# Reading a minibinder's interface with an ArsR-type protein

The target is an HTH arsR-type domain-containing protein from Chloroflexota.

Target sequence: MRDFVKLFKALSDETRIRILKVLLERECCVCEVMQALTISQSRASRNLGILEDAGLIKSKRDGLWIVYSIDEQRMKSYTAPLIELLRSSLVNDEMLLQDRERLSHAVRICSKAMPK

Starting minibinder: DDDDDESIDLRLLYVPIAIILIEQILKRLENSGNYDFFRRVKRIIERKLRKIKQLYKILKDDKVEKKEKKSAYKKIKSLIKDIIDILEELVDNQ

Here is the predicted structure of the unmutated complex.
């Protein structure tokens, strides 16, 4: 019950829906999420943490980077149609199209201002 | 919160996600061991879910004016918040 409440609360936010839509395209580090959504590092990092705590995304180390991806197995465990709803919905939404366009140009930043 | 800047298409994604999650929660309540207590909570949530589904039909209706869709969405958000509050109280009392 507590894990379902956590999941419900994690999905009740526009920014977190945008992050999930971006991660459906490909795995991303924090800085790529920042570039795609045009949000601060602290905001991107906090929202990625909420999504990870809810079991919607997972992280792994890739060299110097922490890289986030959709946890498809965990999503199927909670709601079988949730992944398909996320993939098939809002394909024409102007904000999400802009997020995807910015993601196509996003790069991993090799920067001193890049804490994990 | 005010949603004047929120896209109508985002509303069309958020509401179906909420409905799916609420239906999964209802299945969990049905399978719980304390039948009488959870049955009462389940009925309250079911009534709110039916109202959410009715209001969602208004959101999807192309012939409904933008102002009325905005009002329907605000009611949906309030009903979802009520369900979250009920579930938080349930979790906190266990």
């Amino acid at each position: 019950m507590r894990d379902f409440v956590k999941l419900f609360k994690a999905l009740s936010d526009e920014t977190r829906i945008r992050i999930l839509k971006v991660l459906l395209e490909r795995e991303c580090c924090v800085c790529e999420v920042m570039q795609a959504l045009t949000i601060s590092q602290s905001r991107a990092s906090r929202n990625l943490g909420i999504l990870e705590d809810a079991g919607l995304i997972k992280s792994k180390r890739d060299g110097l980077w922490i890289v986030y991806s959709i946890d498809e197995q965990r999503m199927k465990s909670y709601t079988a149609p949730l992944i398909e709803l996320l993939r098939s919905s809002l394909v024409n939404d102007e904000m999400l199209l802009q997020d995807r366009e910015r993601l196509s140009h996003a790069v991993r930043i090799c920067s001193k201002a890049m804490p994990k | 919160d005010d949603d004047d800047d929120e896209s109508i298409d985002l509303r069309l994604l958020y509401v179906p996600i909420a409905i799916i999650l609420i239906e999964q929660i209802l299945k969990r309540l049905e399978n719980s061991g304390n039948y009488d207590f959870f049955r009462r909570v389940k009925r309250i949530i079911e009534r709110k879910l039916r109202k959410i589904k009715q209001l969602y039909k208004i959101l999807k209706d192309d012939k409904v004016e933008k102002k009325e869709k905005k009002s329907a969405y605000k009611k949906i958000k309030s009903l979802i918040k009520d369900i979250i509050d009920i579930l938080e109280e349930l979790v906190d009392n266990q």

Every structure and outcome here comes from computer prediction, and no affinity has been measured.

## Helix 1 beside the target's F4 and F8

Consider R28N, in the binder's helix 1, where arginine rests against target F4. Does it raise, lower or preserve predicted binding? It preserves it. Asparagine still reaches F4, suggesting that this contact needs neither length nor positive charge. The starting design remains the parent, the best so far, on which each new mutant is built.

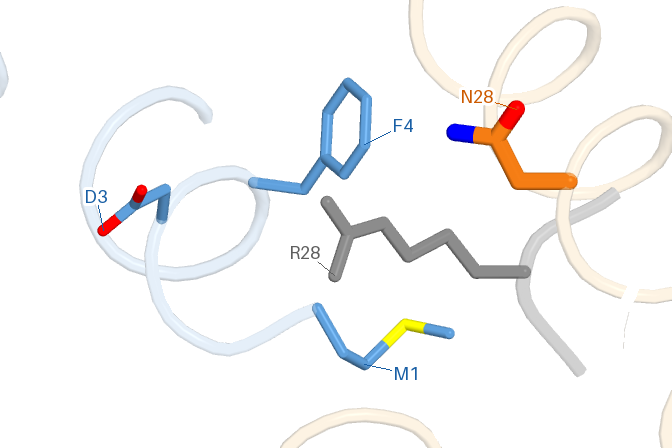
R28N near target M1, D3 and F4, with the old side chain gray, the new one orange and target residues blue. Here and below, any dashes link polar atoms that lie close in one sampled model; the description keeps to bonds found in a majority of the models.

The binder's I22 lies against target F8. Might I22M make a weaker binder? No, the prediction is about equivalent. Methionine keeps the contact, so a flexible hydrophobic chain seems to serve as well as a branched one. The parent stays.

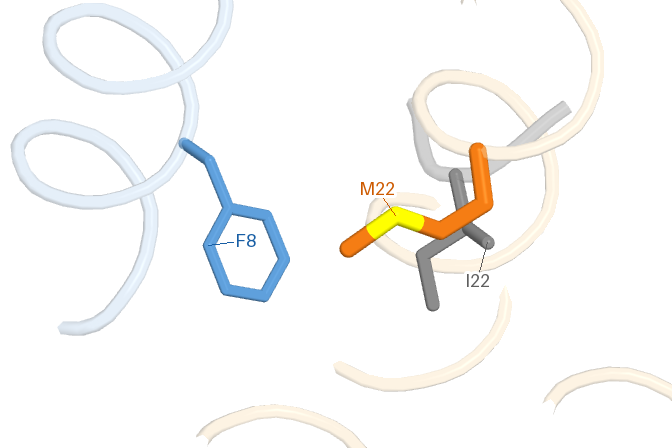
I22M beside target F8.

Y14R/A18S/L21F/I84V changes a tyrosine hydrogen-bonded to target S12, an alanine on F8, a leucine against L7, F8 and L11, and a helix 3 isoleucine on F8 and K9. With only these differences, would predicted binding stay the same? Yes, roughly. Binder R14 bonds to the target's S12 backbone, F21 additionally reaches target T79 and L82, and the other two keep their partners. The wider contact brings no net gain, and the set is left behind.

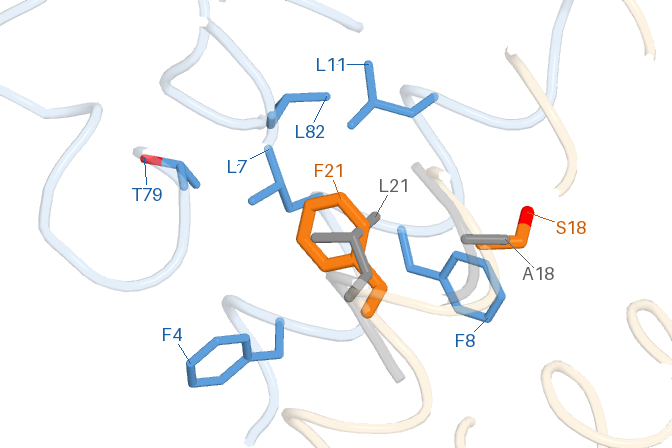
L21F and A18S among target F4, L7, F8, L11, T79 and L82.

## Helix 1 and the neighbouring helix 3

L10A/I83R replaces a leucine lying against target E14 and an isoleucine that grazes target F8. Does it weaken or strengthen the predicted association? It weakens it, and is discarded. The mutant has no reliable placement, so its contacts cannot be read. Lost hydrophobic surface or a charge beside the F8 ring could be responsible.

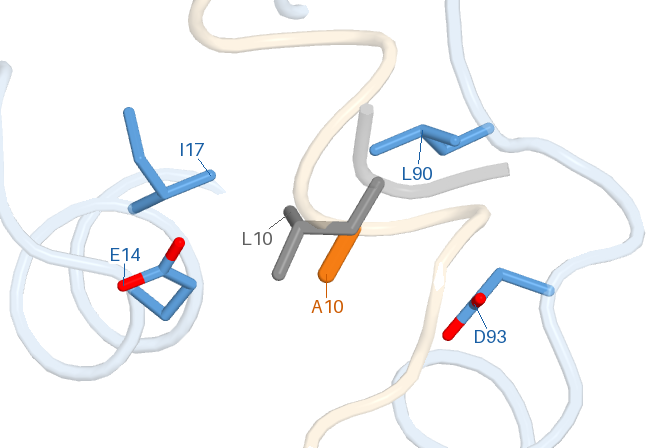
L10A with target E14, I17, L90 and D93.

Consider Y14L/P16V/L87M/E88L. In the parent, Y14 bonds to target S12, P16 skims L85, L87 meets V5, and E88 forms a salt bridge with K9. Does predicted binding rise, fall or hold? It holds, leaving the parent in place. The new residues find hydrophobic partners on the target: L14 meets I17, V16 meets L85, M87 spans M1, V5 and F8, and L88 meets V5. These may offset the lost hydrogen bond and salt bridge.

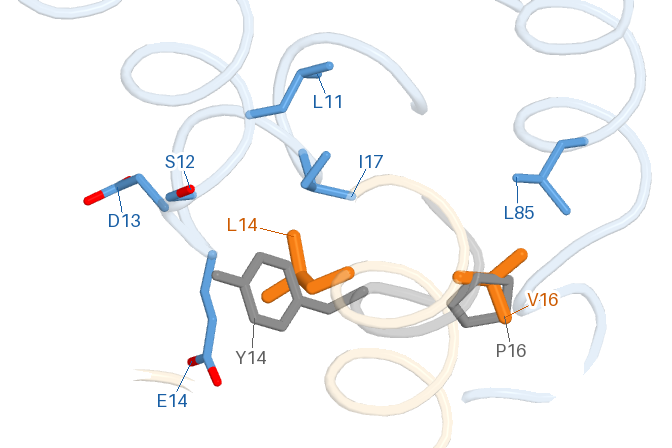
Y14L and P16V with target L11, S12, D13, E14, I17 and L85.

The binder's D9 touches target L90 and D93, putting two negative charges close together. Would D9E make a weaker binder? No, just an equivalent one in the model, and it is not kept. Glutamate only brushes those residues, perhaps giving up some contact while easing the repulsion.

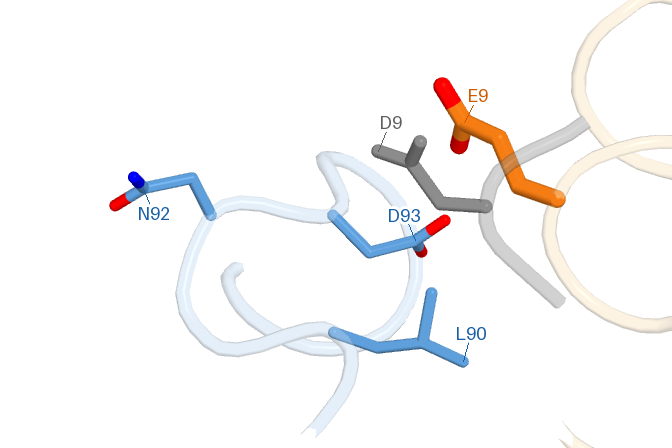
D9E near target L90, N92 and D93.

## The binder's N-terminal loop and its contact helices

The binder's D3 sits in the opening loop, with no lasting hold on the target. If D3P were the only difference, would predicted binding remain the same? No, it increases, and this mutant becomes the parent. Proline makes no lasting contact either, so contacts do not explain the gain. Stiffening the loop or trimming its negative charge might help.

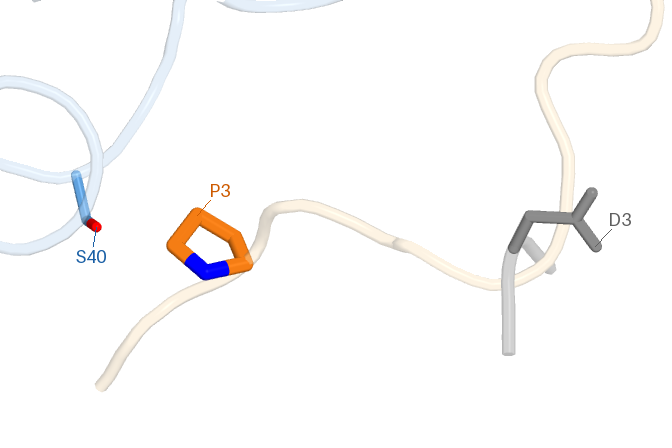
D3P and target S40, with the old binder laid onto the new pose.

L12K/I20R puts positive charges into helix 1, where L12 has no consistent partner and I20 now only grazes target L85. Does it weaken or strengthen the modelled association? Neither, and the parent stands. Binder K12 stays free, while R20 lies against target L82. Both sites may be exposed enough for a long side chain to keep its charge in water.

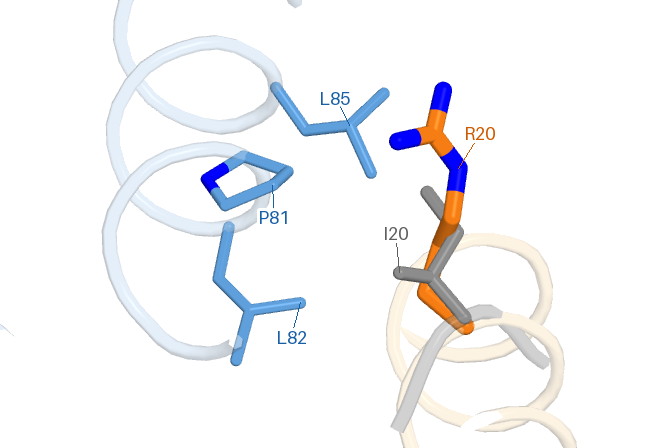
I20R near target P81, L82 and L85, with the old binder laid onto the new pose.

Consider A18N/E88D, changing an alanine that now lightly touches target F8 and the glutamate paired with target K9. Does it raise, lower or preserve predicted binding? It raises it greatly, giving a new parent. Binder N18 rests on F8 and hydrogen-bonds to target S12, while D88 keeps the salt bridge. The backbone at binder positions 9 and 10 also bonds to target D93. The added hydrogen bonds plausibly seat helix 1 better, though this pair cannot tell us each mutation's share.

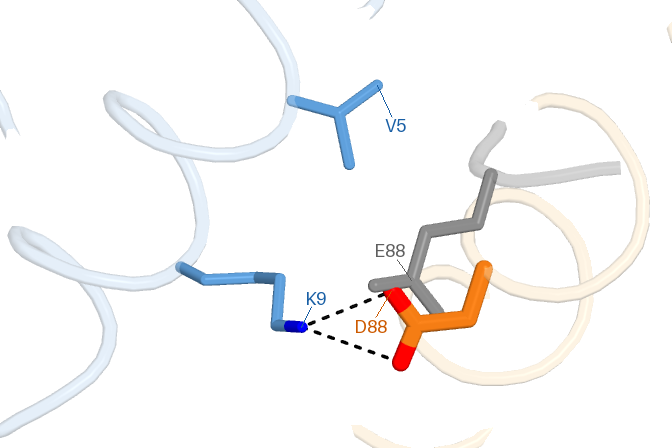
E88D beside target V5 and K9.

## The early turns of helix 1

L12Y/L13F alters one leucine that skims target L90 and another nestled among target I17, K21, L85 and L90. Might this be a weaker binder? Yes, much weaker by prediction, so it is dropped. Binder Y12 finds no stable partner, and F13 gains target L86 and S89 but leaves K21. The bond from the binder's D9 backbone to target D93 disappears, and binder I17 loses target I17 and L86. The rings may be too bulky for the helix to settle as before.

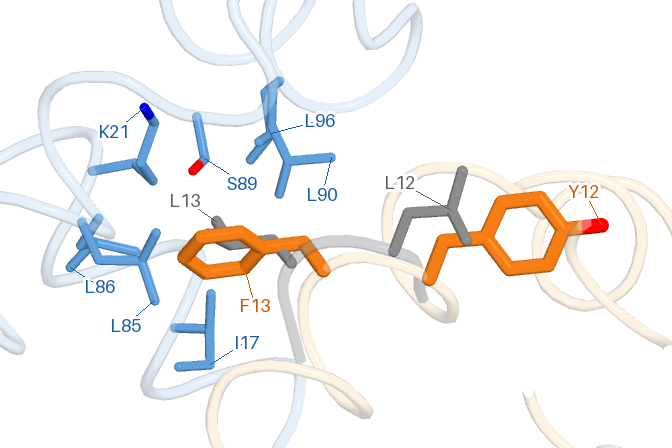
L13F and L12Y with target I17, K21, L85, L86, S89, L90 and L96.

S7R/L10V/L13A/Y14N changes that same L13, along with S7 on target M95, L10 on E14 and R18, and Y14 across S12, D13, E14 and I17. Would predicted binding remain the same? No, it falls sharply, and the parent is retained. The binder shifts: R7 and A13 make only glancing contacts, V10 meets target E14 and M95, and N14 keeps just E14. Shrinking several neighbouring side chains probably removes support for this end of the helix.

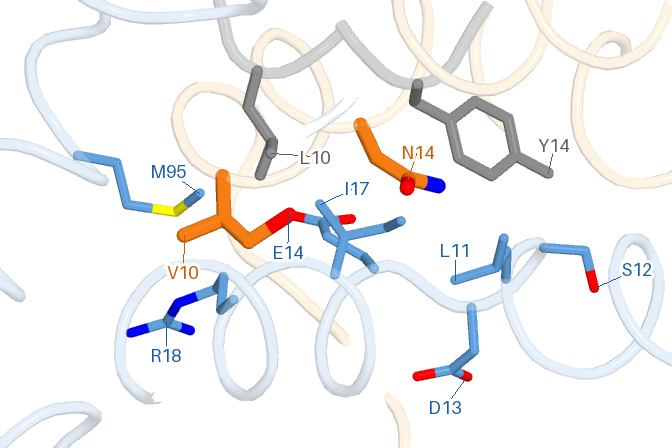
Y14N and L10V with target L11, S12, D13, E14, I17, R18 and M95.

In D2N/D9G/I20A/L21V, the outgoing D2 has no regular partner, D9 bonds through its backbone to the like-charged target D93, I20 grazes L85, and L21 meets F4, F8 and L11. Does the modelled association weaken or strengthen? It strengthens, and all four mutations pass into the parent.

Binder G9 keeps the backbone bond without the opposing charge, and V21 fits against target F4, L7 and F8. N2 and A20 lightly touch target E14 and L85, respectively. Binder D4 now contacts target E14 and hydrogen-bonds to T15, although the bonds from binder L10 to D93 and N18 to S12 are lost. Less repulsion and a better anchored loop are plausible causes, but no mutation is tested alone.

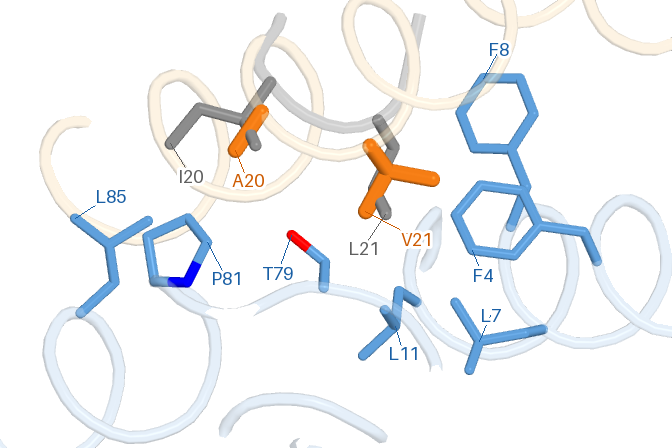
L21V and I20A with target F4, L7, F8, L11, T79, P81 and L85.

## The middle of the interface

Consider I83V, in helix 3, where isoleucine now rests on target F8. Does predicted binding rise, fall or hold? It holds, and the parent is unchanged. Valine still meets the ring, so the extra carbon appears dispensable.

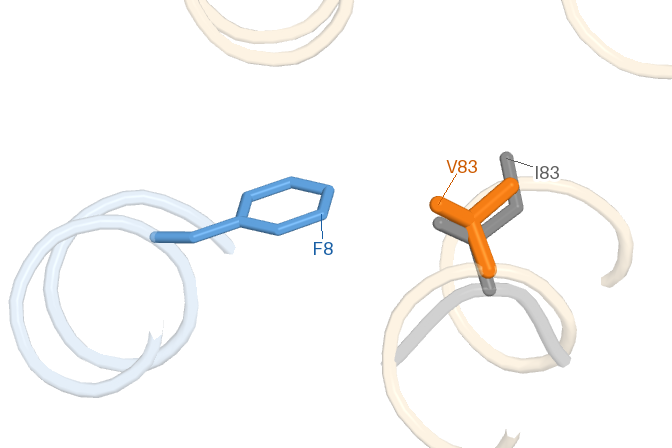
I83V beside target F8.

The binder's I17 sits among target L11, I17, L82, L85 and L86, and its Y73 hydrogen-bonds to target E14. Would I17F/Y73L make a weaker binder? Yes, the predicted loss is large, and the pair is set aside. Binder F17 loses target L11 and I17, L73 hardly reaches E14, and D4 releases E14 and T15. A rigid ring may suit the hydrophobic patch poorly, and leucine lacks tyrosine's hydroxyl; either could matter.

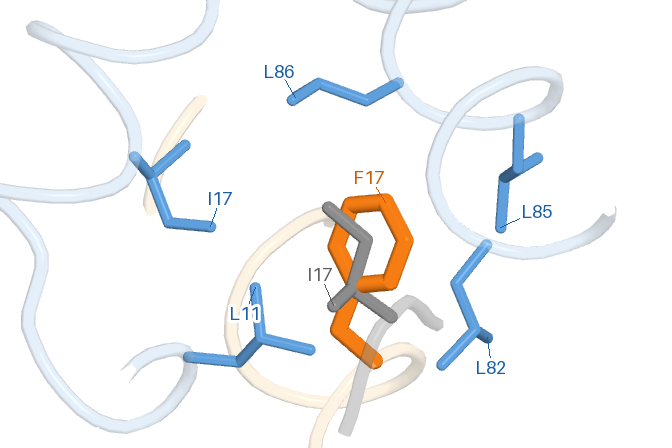
I17F among target L11, I17, L82, L85 and L86.

G9P/L13E/I22V/L87Y replaces the glycine bonded to target D93, the leucine on I17 and K21, the isoleucine on F8, and the leucine on V5 and F8. Would predicted binding stay the same? No, it drops steeply, and none of these is adopted. The model cannot place this mutant with confidence, so explanations are tentative. Proline has no backbone NH to donate, and glutamate brings charge next to a hydrophobic surface.

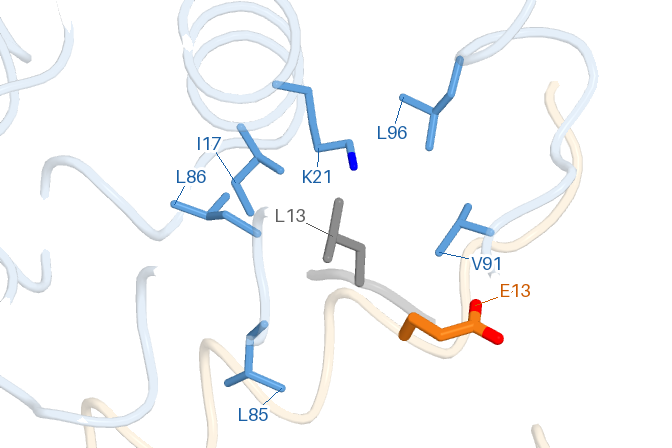
L13E with target I17, K21, L85, L86, V91 and L96, with the mutant laid onto the parent's pose.

The binder's N18 now hydrogen-bonds to the backbone of target L11. Does N18G weaken or strengthen the predicted association? It weakens it greatly, so asparagine stays. Glycine only brushes target F8, and binder D4 loses its hold on E14 and T15, despite new contacts from binder L12 and L13 to target L90. This single mutation shows that the position matters, probably through the hydrogen bond, although glycine may also loosen the helix.

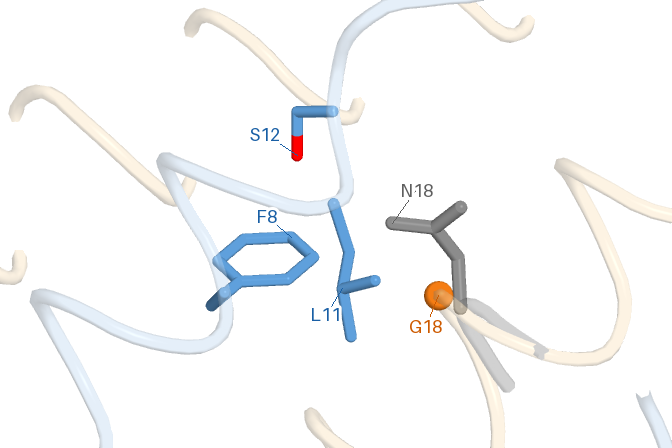
N18G near target F8, L11 and S12.

## Helix 3 at the target's N-terminus

Consider V91L, where valine touches target M1, R2 and V5 and makes a backbone hydrogen bond to R2. Does it raise, lower or preserve predicted binding? It preserves it, and the parent stays. Leucine repeats the same contacts, suggesting that there is spare room but little to gain by filling it.

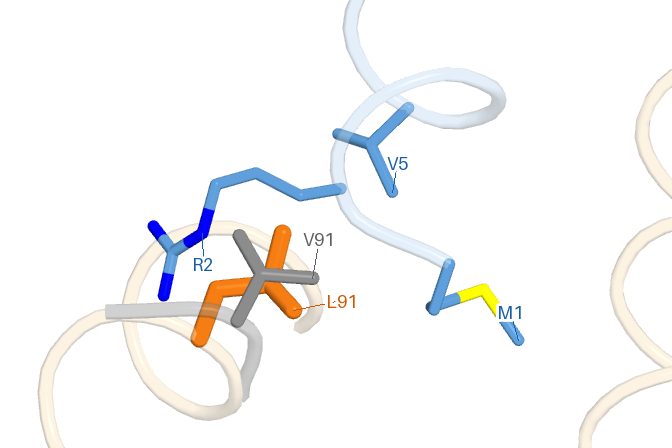
V91L with target M1, R2 and V5.

I80V/V91L pairs that mutation with shortening an isoleucine that lies on target F8. Might this make a weaker binder? No, it is computed to be about equivalent, and is not carried forward. Both new residues keep their partners, though binder Y14 loses its bond to the target's S12 backbone and its contact with E14. Since V91L alone is neutral, position 80 also seems to accept valine.

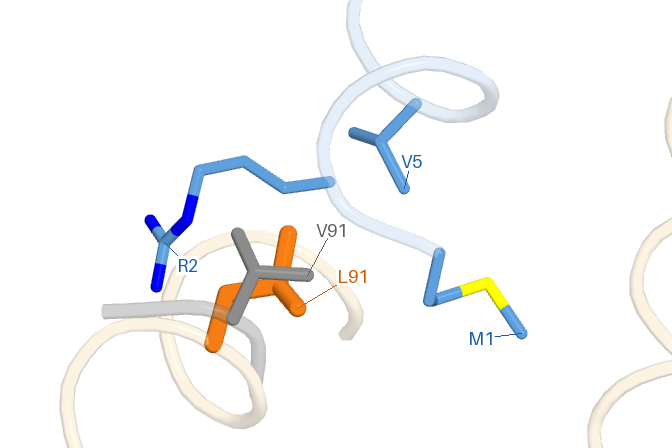
V91L, here in the double mutant, with target M1, R2 and V5.

## The interface as a whole

The best design carries D2N/D3P/D9G/A18N/I20A/L21V/E88D. It is predicted to bind far better than the start, with a confidently modelled interface.

Final sequence: DNPDDESIGLRLLYVPINIAVIEQILKRLENSGNYDFFRRVKRIIERKLRKIKQLYKILKDDKVEKKEKKSAYKKIKSLIKDIIDILDELVDNQ

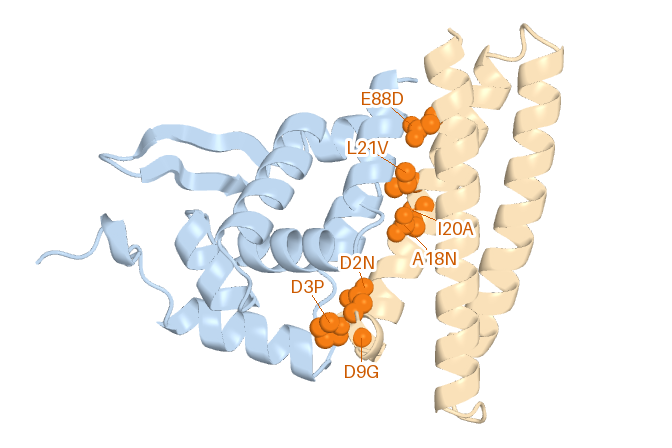
The final complex, with the target pale blue, the binder pale orange and side chains that differ from the start as orange spheres.

The predictions favor a hydrophobic face over target F4, V5 and F8, supplied by binder positions 21, 22, 25, 80, 83, 84 and 87. Modest changes of size here are mostly tolerated. They also favor keeping aliphatic side chains at binder 10, 13 and 17, which cover target I17 and its surroundings, including L11, L82, L85 and L86.

Among polar contacts, the clearest preference is for binder N18, bonded to the target's L11 backbone. The best model also pairs binder D4 with target T15 and R18, Y73 and K77 with E14, D88 with K9, and D92 with R2, though their separate contributions are untested. Binder G9 offers target D93 a backbone bond without a like charge.

The predictions argue most directly against glycine at binder 18. They also discourage aromatic rings at 13 or 17, smaller residues at 10 or 13, charge at 13 or 83, and proline at 9, though each of these appears only alongside other mutations.